# Designing a minibinder against a DUF3168 domain-containing protein

This site on a bacterial DUF3168 domain-containing protein poses a problem of mixed chemistry. A strand edge offers backbone hydrogen bonds, a methionine-rich surface lies beside it, and a neighboring helix presents tyrosine, lysine and arginine. The binder, a 64-residue miniprotein, meets these surfaces mainly with a strand and a helix. Every statement about binding here rests on a prediction, and the structures too are computed, not measured.

Target sequence: MVFFIKAISAAPPLLLHSRGIFILEKIMTNRNKYAAKMALKKQSRFAAGLVSERFPQVAGIVIHMTYYQKGPNPVLMLCTINIFPASYAYFEMDCMIKGCNGGGFDLTSVIADMVSTHKKVKKGDIVCRGKTDTHSSDHASISYDIAIQYNKDRHA

Starting binder sequence: VIKEKYDPNSPVIQNAKFIIKGKPFEVKIDSRKGIIKIKFSKKDSPEDKKEVLELARKMRDNFV

Here is the predicted structure of the unmutated complex.
């Protein structure tokens, strides 16, 4: 024990402890924003459960989508997403447009409604729920074509 | 062959095509393995390749 022990025994440094916590929070905030976002997404996927659990009559879901943006090149992406009985029943995507705040797309209600009515195919459009610096709520949209394969022998 | 983490609970993204300045880029994304494969031409600019890769990574990260 050296002279530093005299500083330790002088009293608990409540102010130093508070400063230490503040510094750690600042550092963790910058590095942990991405990790916290990814952890929340994993938690949300887990909380949604599996397709086989939530929609036991579903053998598979195929989503064809066209992703639209504003500007001279309105089509940003086309893709096909395959969702299996072992997949999470999680149908959200983040917005890919730079500067979008709170954006994304959620097809959960569309898919849940299709399953509840035993609908096989649904086409539609959905707009990004976020905003850009220009306050445009239509800066991004998805045109979707959802096909659901149902198990022949199963009921919910 | 590198064995990636297999996640059977992730969807599979197929036939992805990104359009940059009116030019299509074909992308394959396997969210189960975290793999992105992109076909580039030698005529494609480095800036466009970077943008396509960033977009493909964002799409993959929706599902990992």
């Amino acid at each position: 024990m050296v002279f530093f022990i005299k500083a330790i025994s002088a009293a608990p440094p409540l102010l130093l402890h508070s400063r230490g916590i503040f510094i750690l929070e600042k550092i963790m905030t910058n590095r942990n924003k991405y990790a916290a976002k990814m952890a929340l997404k994993k938690q949300s996927r887990f909380a949604a459960g599996l397709v086989s659990e939530r929609f036991p009559q579903v053998a598979g879901i195929v989503i064809h989508m066209t992703y639209y943006q504003k500007g001279p090149n309105p089509v940003l992406m086309l893709c096909t997403i395959n969702i299996f009985p072992a997949s999470y029943a999680y149908f959200e995507m983040d917005c890919m447009i730079k500067g979008c705040n709170g954006g994304g797309f959620d097809l959960t209600s569309v898919i849940a409604d299709m399953v509840s009515t035993h609908k096989k195919v649904k086409k539609g459009d959905i707009v990004c729920r976020g905003k850009t610096d220009t306050h445009s709520s239509d800066h991004a949209s998805i045109s979707y074509d959802i096909a659901i394969q149902y198990n022949k022998d199963r009921h919910a | 062959v590198i064995k990636e983490k297999y996640d059977p609970n992730s969807p599979v993204i197929q036939n992805a095509k990104f359009i940059i300045k009116g030019k299509p880029f074909e992308v394959k994304i396997d969210s189960r393995k975290g793999i992105i494969k992109i076909k580039f031409s030698k005529k494609d600019s480095p800036e466009d390749k970077k943008e396509v890769l960033e977009l493909a990574r964002k799409m993959r990260d929706n599902f990992v």

At the start, the binder's strand pairs with the target's backbone from Leu76 to Asn82. The binder's helix lays Met59 against target Met77, Ile81 and Met93, and ends near target Tyr34, Lys41 and Arg45. Each round mutates the best design so far and is judged against it. Mutations arrive together, so explanations for individual residues are inferences.

## The binder's helix and its C-terminal end

Round 1 combines Phe18→Met, Asp61→Ser and Asn62→Arg, and the predicted effect is to reduce binding. Binder Met18 still rests against target Met77, but the short Ser61 loses aspartate's hydrogen bond to target Tyr34. Binder Arg62 gives up the side-chain hydrogen bond to target Lys41 and bonds to the backbone of target Cys95 instead of Asp94. The binder also shifts, drawing its Met59 away from target Ile81 and Met93. The starting design stays.

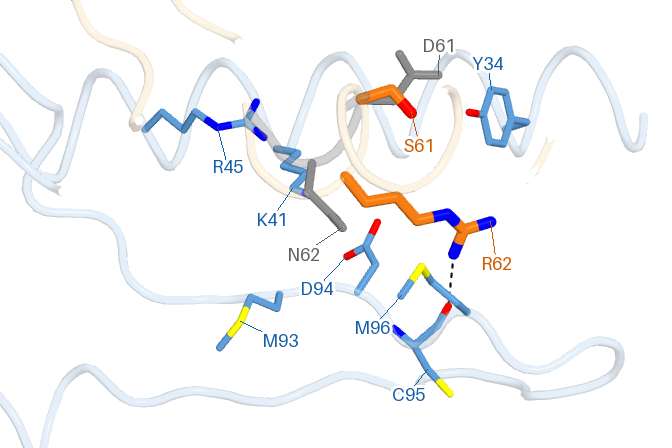
Asn62→Arg and Asp61→Ser, with old side chains in gray, new ones in orange, and target residues including Tyr34, Lys41 and Asp94 in blue. Only one of the repeated predictions is pictured each time, with dashes for its possible hydrogen bonds; some don't hold up in repeat predictions, and the text doesn't count them.

Round 2 makes Ser10→Lys, Leu55→Tyr and Phe63→Leu, and the binder's modelled hold on the target is much stronger. Binder Tyr55 lies against target Leu76 and Met96, which leucine only grazed. Binder Leu63 keeps target Ile81 but leaves Met93, and binder Lys10 has no stable partner. In the shifted pose, binder Met59 reaches target Cys79 and binder Lys58 bonds to the backbone of target Met96. Fuller coverage of the nonpolar surface may help, though no single mutation can take the credit. All three are carried forward.

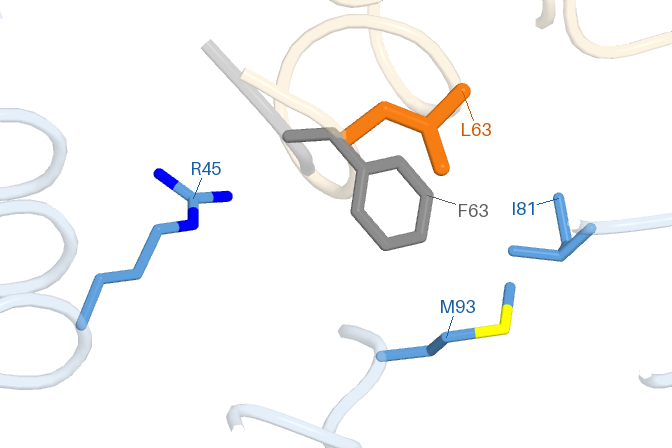
Phe63→Leu beside target Arg45, Ile81 and Met93.

Round 3 brings Lys21→Tyr, Asp61→Gln and Asn62→Tyr, which the model suggests greatly hinder recognition of the target. Binder position 21 stays marginal. Binder Gln61 still hydrogen-bonds to target Tyr34 but no longer fits snugly against it or Met38. Binder Tyr62 leans on target Lys41 and Asp94 without the hydrogen bonds asparagine made to them. The helix end appears to suit compact polar groups better than long ones, and the variant is dropped.

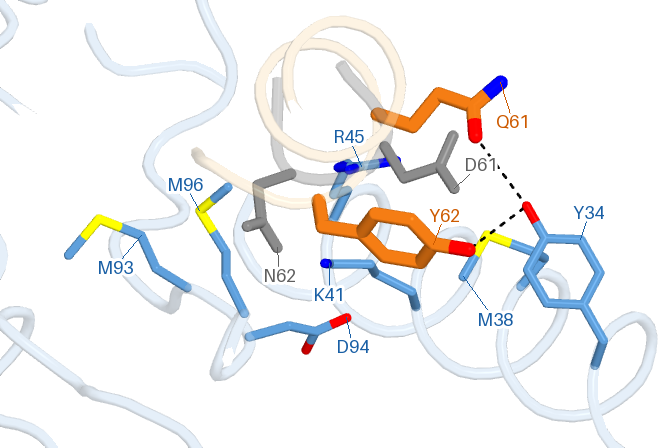
Asn62→Tyr and Asp61→Gln with target Tyr34, Met38, Lys41 and Asp94.

Round 4 tries Val1→Tyr, Glu54→Trp and Asp61→Ala. The short version: binding is predicted to be much worse. Binder position 1 stays off the interface, while binder Trp54 gains contact with target Lys98. Binder Ala61 keeps a backbone hydrogen bond to target Arg45, but its methyl group cannot replace aspartate's contacts with target Tyr34 and Met38. The pose also moves, putting binder Lys58 near the like charge of target Lys37. Either effect could outweigh the new tryptophan contact.

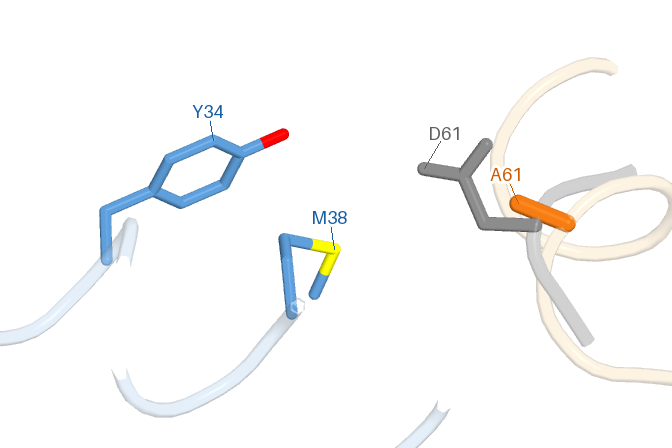
Asp61→Ala opposite target Tyr34 and Met38.

Round 5 introduces Val12→Met, Arg57→Asp and Asp61→Gln. Predicted outcome: a large loss of affinity. Binder Met12 keeps contact with target Phe84 and adds backbone pairing with target Asn82, and binder position 57 has no lasting contact in either form. Binder Gln61 touches target Tyr34, but the hydrogen bond is gone, as are the contacts with target Met38 and Arg45. Position 61 is again a plausible cause, although the charge reversal at 57 may also count.

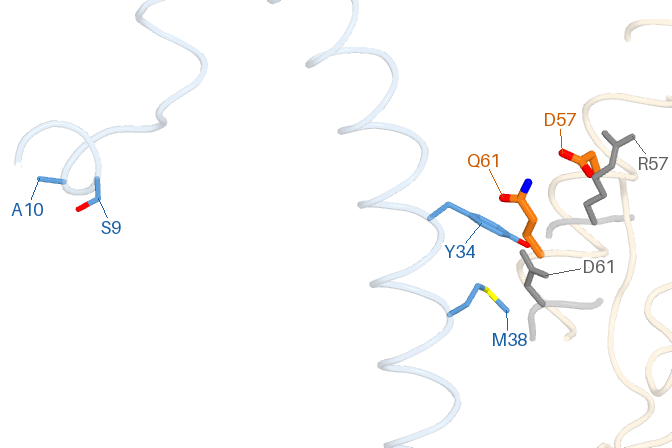
Asp61→Gln and Arg57→Asp with target Ser9, Ala10, Tyr34 and Met38.

Round 6 applies Ile19→Asp, Arg57→Asn and Asp61→Glu, and the computed effect is to reduce binding sharply. The model cannot place this binder reliably, so there are no new contacts to interpret. Beforehand, binder Ile19 sits against target Val75 and Leu78, where a carboxylate would probably be unwelcome. Glutamate preserves the charge at binder position 61 but lengthens the side chain, and its effect cannot be separated from the others.

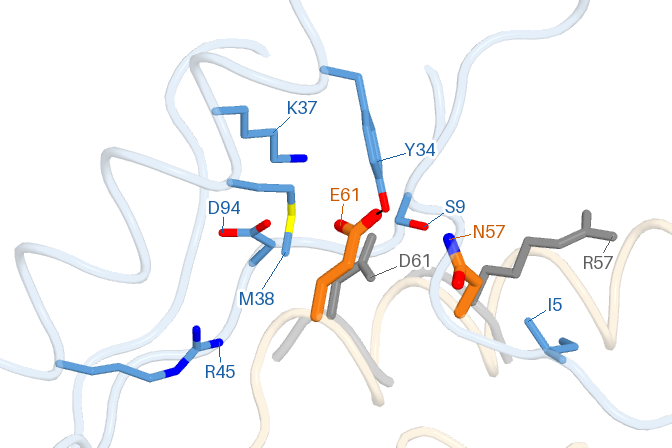
Asp61→Glu and Arg57→Asn with target residues including Tyr34, Lys37, Met38 and Arg45.

Round 7 makes Tyr6→Lys, Met59→Gln and Asn62→Asp, and the binder's predicted hold is much weaker. Binder Lys6 loses tyrosine's contacts with target Phe84 and Ala86. Where binder Met59 spanned target Met77, Cys79, Ile81 and Met96, glutamine reaches only Met77 in a shifted pose. Binder Asp62 forms a salt bridge with target Lys41 but also sits near the negative charge of target Asp94. A neutral amide seems better suited to lie between these opposite charges.

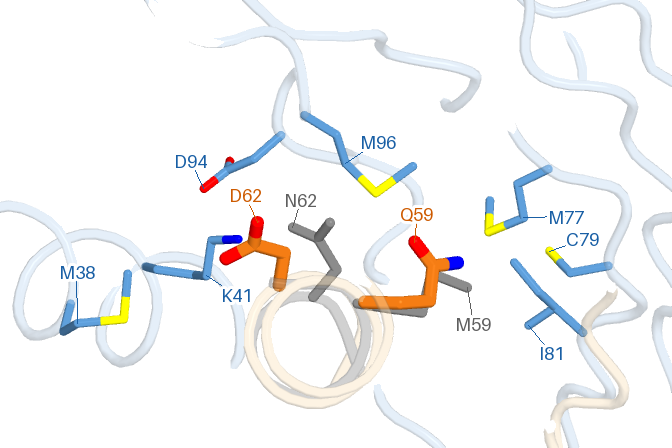
Asn62→Asp and Met59→Gln with target Lys41, Met77, Ile81, Asp94 and Met96.

## The paired strands and the methionine patch

Round 8 brings Ala16→Met, Phe18→Tyr and Ile19→Lys, which the model suggests hinder recognition. Binder Met16 adds target Cys79 to its contact with Met77, and binder Tyr18 keeps phenylalanine's partners, target Met77 and Met96. Binder Lys19 retains backbone pairing with target Leu76 and contact with Val75, but loses Leu78. As the binder moves, its Met59 also leaves target Cys79. A charge beside this nonpolar stretch may be the cost, and the round 2 design remains the best so far.

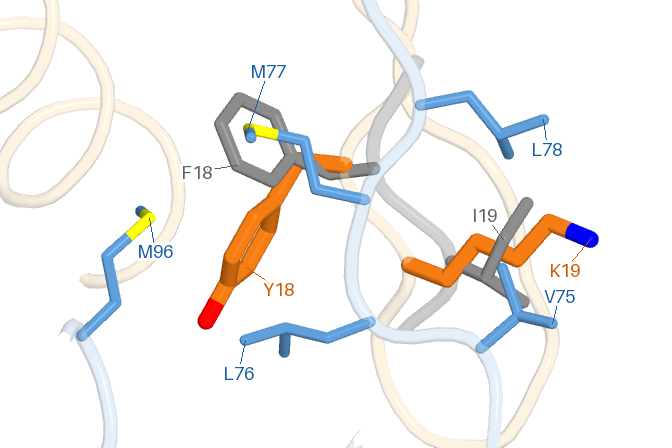
Ile19→Lys and Phe18→Tyr along target Val75, Leu76, Met77, Leu78 and Met96.

Round 9 tries Tyr55→Leu, Arg57→Lys and Asn62→Gln. In short, worse binding is expected. Binder Leu55 keeps target Met96 but loses Leu76, and binder position 57 still has no steady partner. Binder Gln62 merely touches target Asp94, without asparagine's hydrogen bonds to target Lys41, Arg45 and Asp94. Glutamine carries the same amide one carbon farther out, which suggests that reach matters here as well as chemistry.

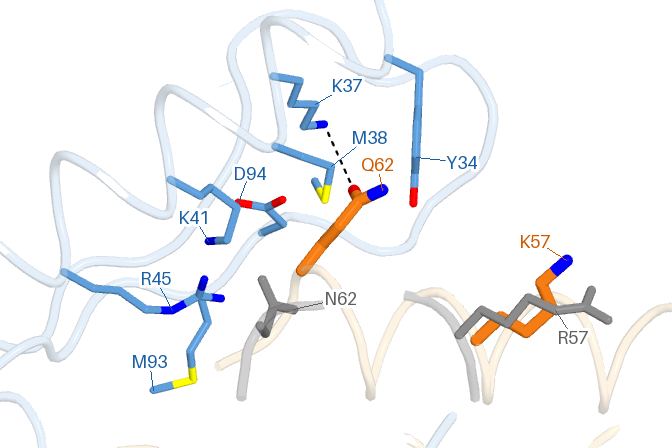
Asn62→Gln and Arg57→Lys with target Lys41, Arg45, Met93 and Asp94.

Round 10 introduces Gln14→Phe, Lys17→Arg and Tyr55→Ser. The predicted outcome is a large drop in affinity. Binder Phe14 touches target Asn82 but cannot reproduce glutamine's hydrogen bonds to it, and loses target Ile81. Binder Arg17 preserves backbone pairing with target Leu78 and adds side-chain contact. Binder Ser55 is too small to cover target Leu76 and Met96. The changes at 14 and 55 look the likelier causes.

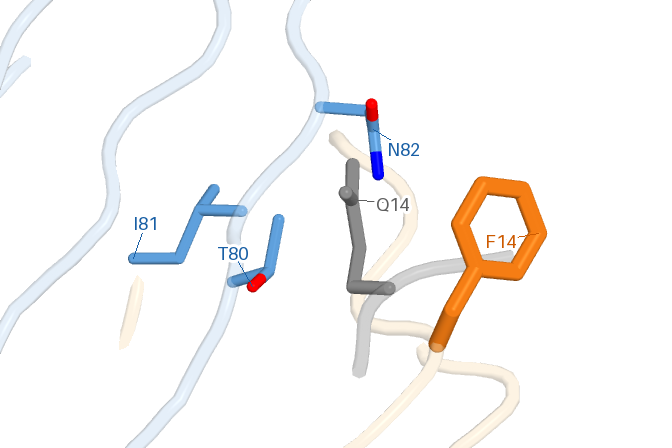
Gln14→Phe next to target Thr80, Ile81 and Asn82.

Round 11 combines Ala16→Gly, Met59→Leu and Asp61→Asn, and the modelled effect is to reduce binding greatly. Binder Gly16 has no side chain to offer target Met77 and may loosen the strand. Binder Leu59 meets only target Met77, suggesting that a branched side chain cannot spread across the patch as methionine does. Binder Asn61, though close to aspartate in size, loses target Tyr34 and Met38. Each mutation removes something, so the cost may be shared.

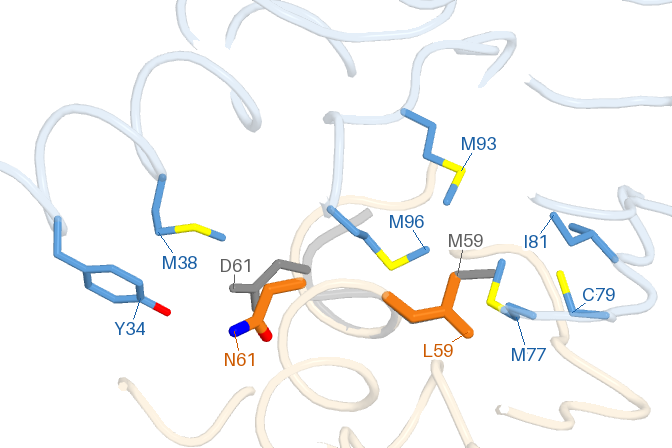
Met59→Leu and Asp61→Asn with target Tyr34, Met38, Met77, Ile81 and Met96.

Round 12 makes Lys5→Asp, Ala16→Asp and Tyr55→Leu, and the binder's computed grip is far weaker. Binder position 5 makes no regular contact before or after. Binder Asp16 leaves target Met77 and only brushes Leu78, while binder Leu55 loses target Leu76 and scarcely reaches Met96. A carboxylate is costly to strip of water, so placing one at position 16, facing nonpolar side chains, is a probable liability.

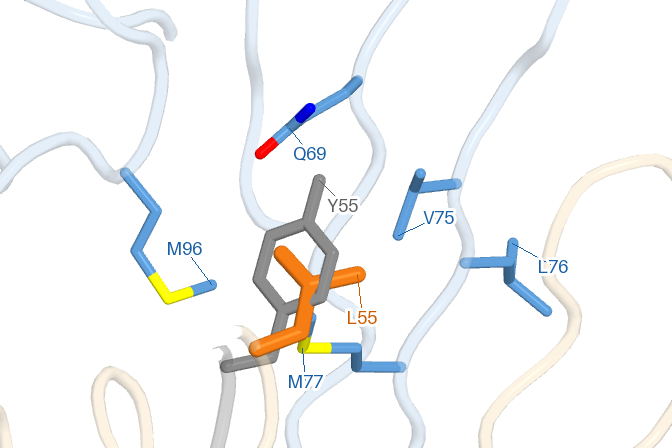
Tyr55→Leu near target Leu76, Met77 and Met96.

Round 13 brings Val1→Asp, Met59→Asp and Val64→Trp, which the model suggests impair recognition. Binder position 1 remains uninvolved. Binder Asp59 keeps target Met77 and Met96 but loses Cys79 and Ile81. In a shifted pose, binder Trp64 settles among target Ile63, Ile81, Phe91 and Leu107 and pairs with the backbone of target Glu92, while binder Leu63 loses target Ile81. The tryptophan may partly offset a charge in the methionine patch, but the variant is not kept.

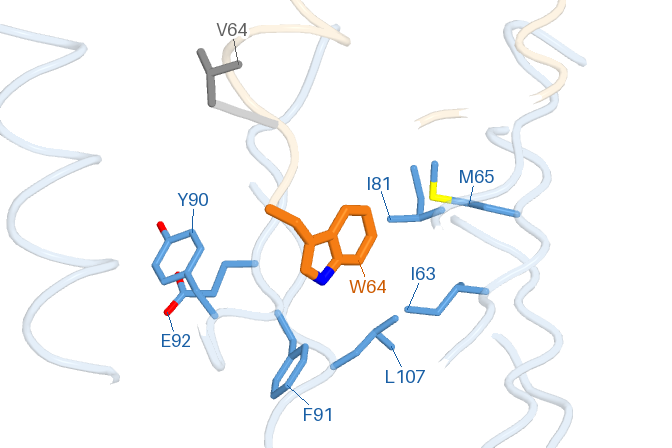
Val64→Trp among target Ile63, Ile81, Phe91, Glu92 and Leu107, with the old binder laid onto the new pose.

Round 14 tries Ala16→Val, Tyr55→Leu and Leu63→Phe. The short version: better binding is predicted. Binder Val16 reaches target Cys79 as well as Met77, and its branched, nonpolar side chain suits a strand. The other mutations restore starting residues, with binder Leu55 on target Met96 and binder Phe63 on target Ile81. Valine is an attractive explanation, though it is not tested alone. The hydrogen bond from binder Lys58 to target Met96 disappears, so it seems dispensable. This becomes the best design so far, with Lys10 retained from round 2.

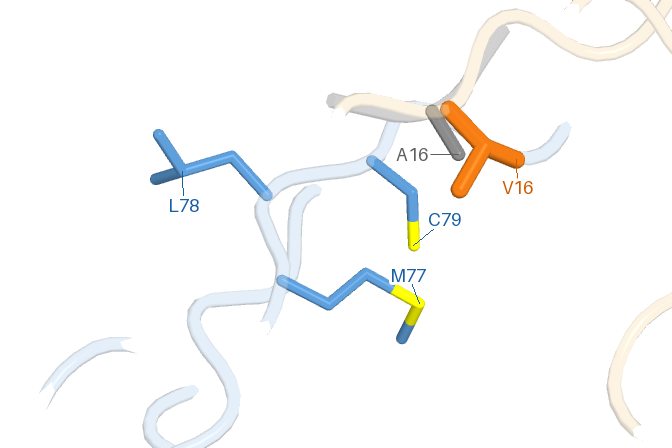
Ala16→Val facing target Met77, Leu78 and Cys79.

Round 15 introduces Phe18→Val, Ile20→Val and Leu55→Gln. Predicted outcome: a loss of affinity. Binder Val18 hardly reaches the target, whereas phenylalanine covered target Met77 and Met96. Binder Gln55 moves from target Met96 to Leu76, and binder position 20 stays out of contact. The shifted pose recovers some contacts through binder Lys58 and Met59, but these apparently do not make up for uncovering the methionines.

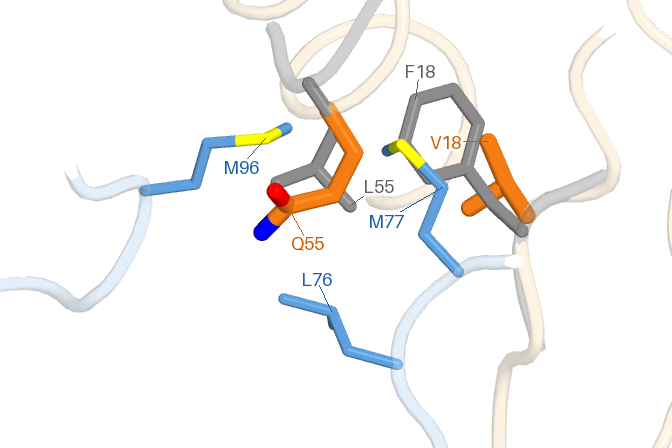
Phe18→Val and Leu55→Gln with target Leu76, Met77 and Met96.

## The ends of the strand and the surrounding rim

Round 16 applies Val12→Ile, Gln14→Leu and Ile19→Lys, and the predicted effect is to reduce binding markedly. Binder Ile12 trades target Phe84 for Ile81, and binder Leu14 loses the hydrogen bond to the backbone of target Asn82. The pose changes, adding contacts from binder residues 10, 11 and 13 but lifting binder Tyr6 off target Phe84 and Ala86. Binder Lys19 keeps isoleucine's partners, so the contacts do not reveal any cost of its charge.

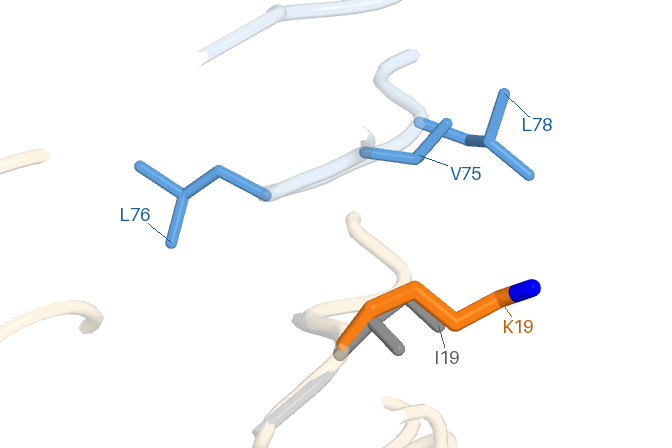
Ile19→Lys beside target Val75, Leu76 and Leu78.

Round 17 makes Phe18→Ile, Phe63→Tyr and Val64→Ile, and the binder's modelled hold is essentially unchanged. Binder Ile18 loses target Met96 and binder Tyr63 loses target Ile81, while binder Ile64 exchanges a backbone bond to target Arg45 for contact with Ile83, Phe91 and Met93. As the pose shifts, binder Tyr6 disengages, but binder Asp7 and Asn9 bond to target Tyr88 and Ala86, respectively. Gains and losses seem to cancel, and the round 14 design stays.

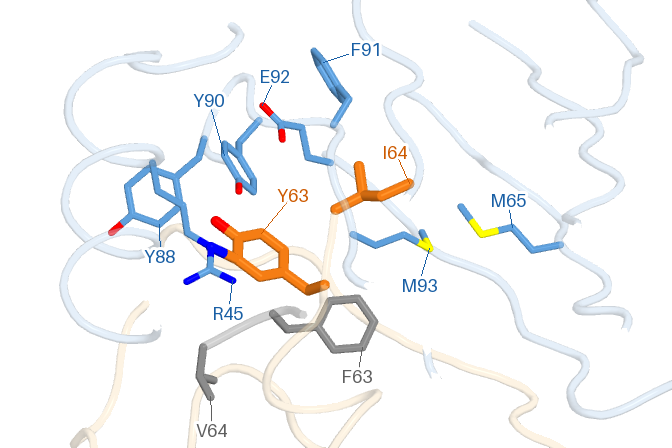
Val64→Ile and Phe63→Tyr near target Arg45, Phe91, Glu92 and Met93, with the old binder laid onto the new pose.

Round 18 brings Ile13→Val, Phe18→Leu and Lys21→Arg, which the model suggests hinder recognition. Binder positions 13 and 21 only skim the target in either form. Binder Leu18 keeps target Met77 but not Met96, and a shift in pose separates binder Tyr6 from target Ala86. An aromatic ring at position 18 appears to bridge the methionines better than an aliphatic side chain.

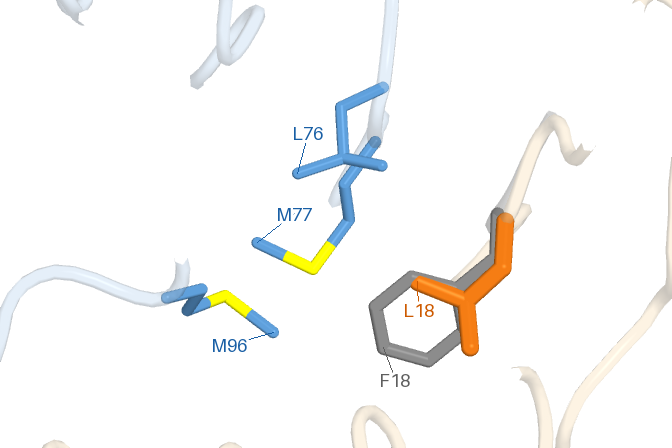
Phe18→Leu against target Leu76, Met77 and Met96.

## The interface as a whole

The best design overall comes from round 14: VIKEKYDPNKPVIQNVKFIIKGKPFEVKIDSRKGIIKIKFSKKDSPEDKKEVLELARKMRDNFV

It is predicted to bind far better than the starting design, and its interface is modelled with confidence. It differs from the start only by Ser10→Lys and Ala16→Val, so the gain does not require Tyr55 or Leu63. Binder Lys10 has no steady target contact, leaving any contribution from it unexplained.

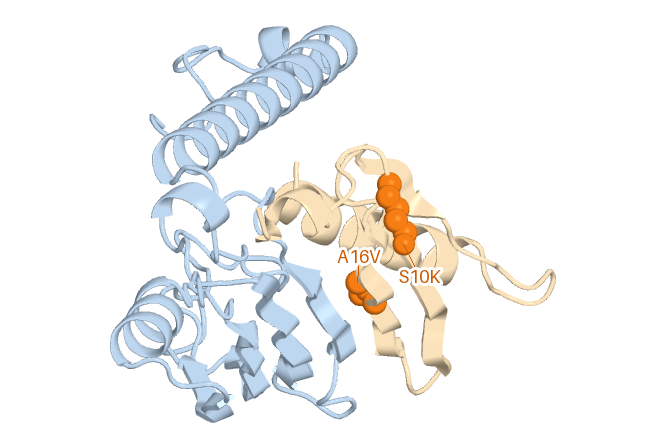
The final complex, with the target in pale blue, the binder in pale orange and the side chains that differ from the start as orange spheres.

The predictions favor a binder strand whose backbone pairs with target Leu76, Leu78 and Thr80. Along it, they favor Gln14 for hydrogen bonding to target Asn82, a compact nonpolar Val16 over target Met77 and Cys79, an aromatic Phe18 across target Met77 and Met96, and a nonpolar Ile19 beside target Val75.

On the binder's helix, they favor leucine or tyrosine at 55, a flexible Met59 across the methionine patch, and phenylalanine or leucine at 63 against target Ile81. The helix ends best with short polar side chains: Asp61 for target Tyr34, and Asn62 between target Lys41 and Asp94. Every variant that alters binder position 59, 61 or 62 fares worse, though always alongside other mutations.

The predictions disfavor charges at binder positions 16, 19 and 59, small or polar side chains such as serine and glutamine at 55, and even conservative replacements of Asp61 and Asn62. Larger nonpolar residues at binder position 64 reach additional surface around target Phe91, but bring no predicted net gain in the combinations tried.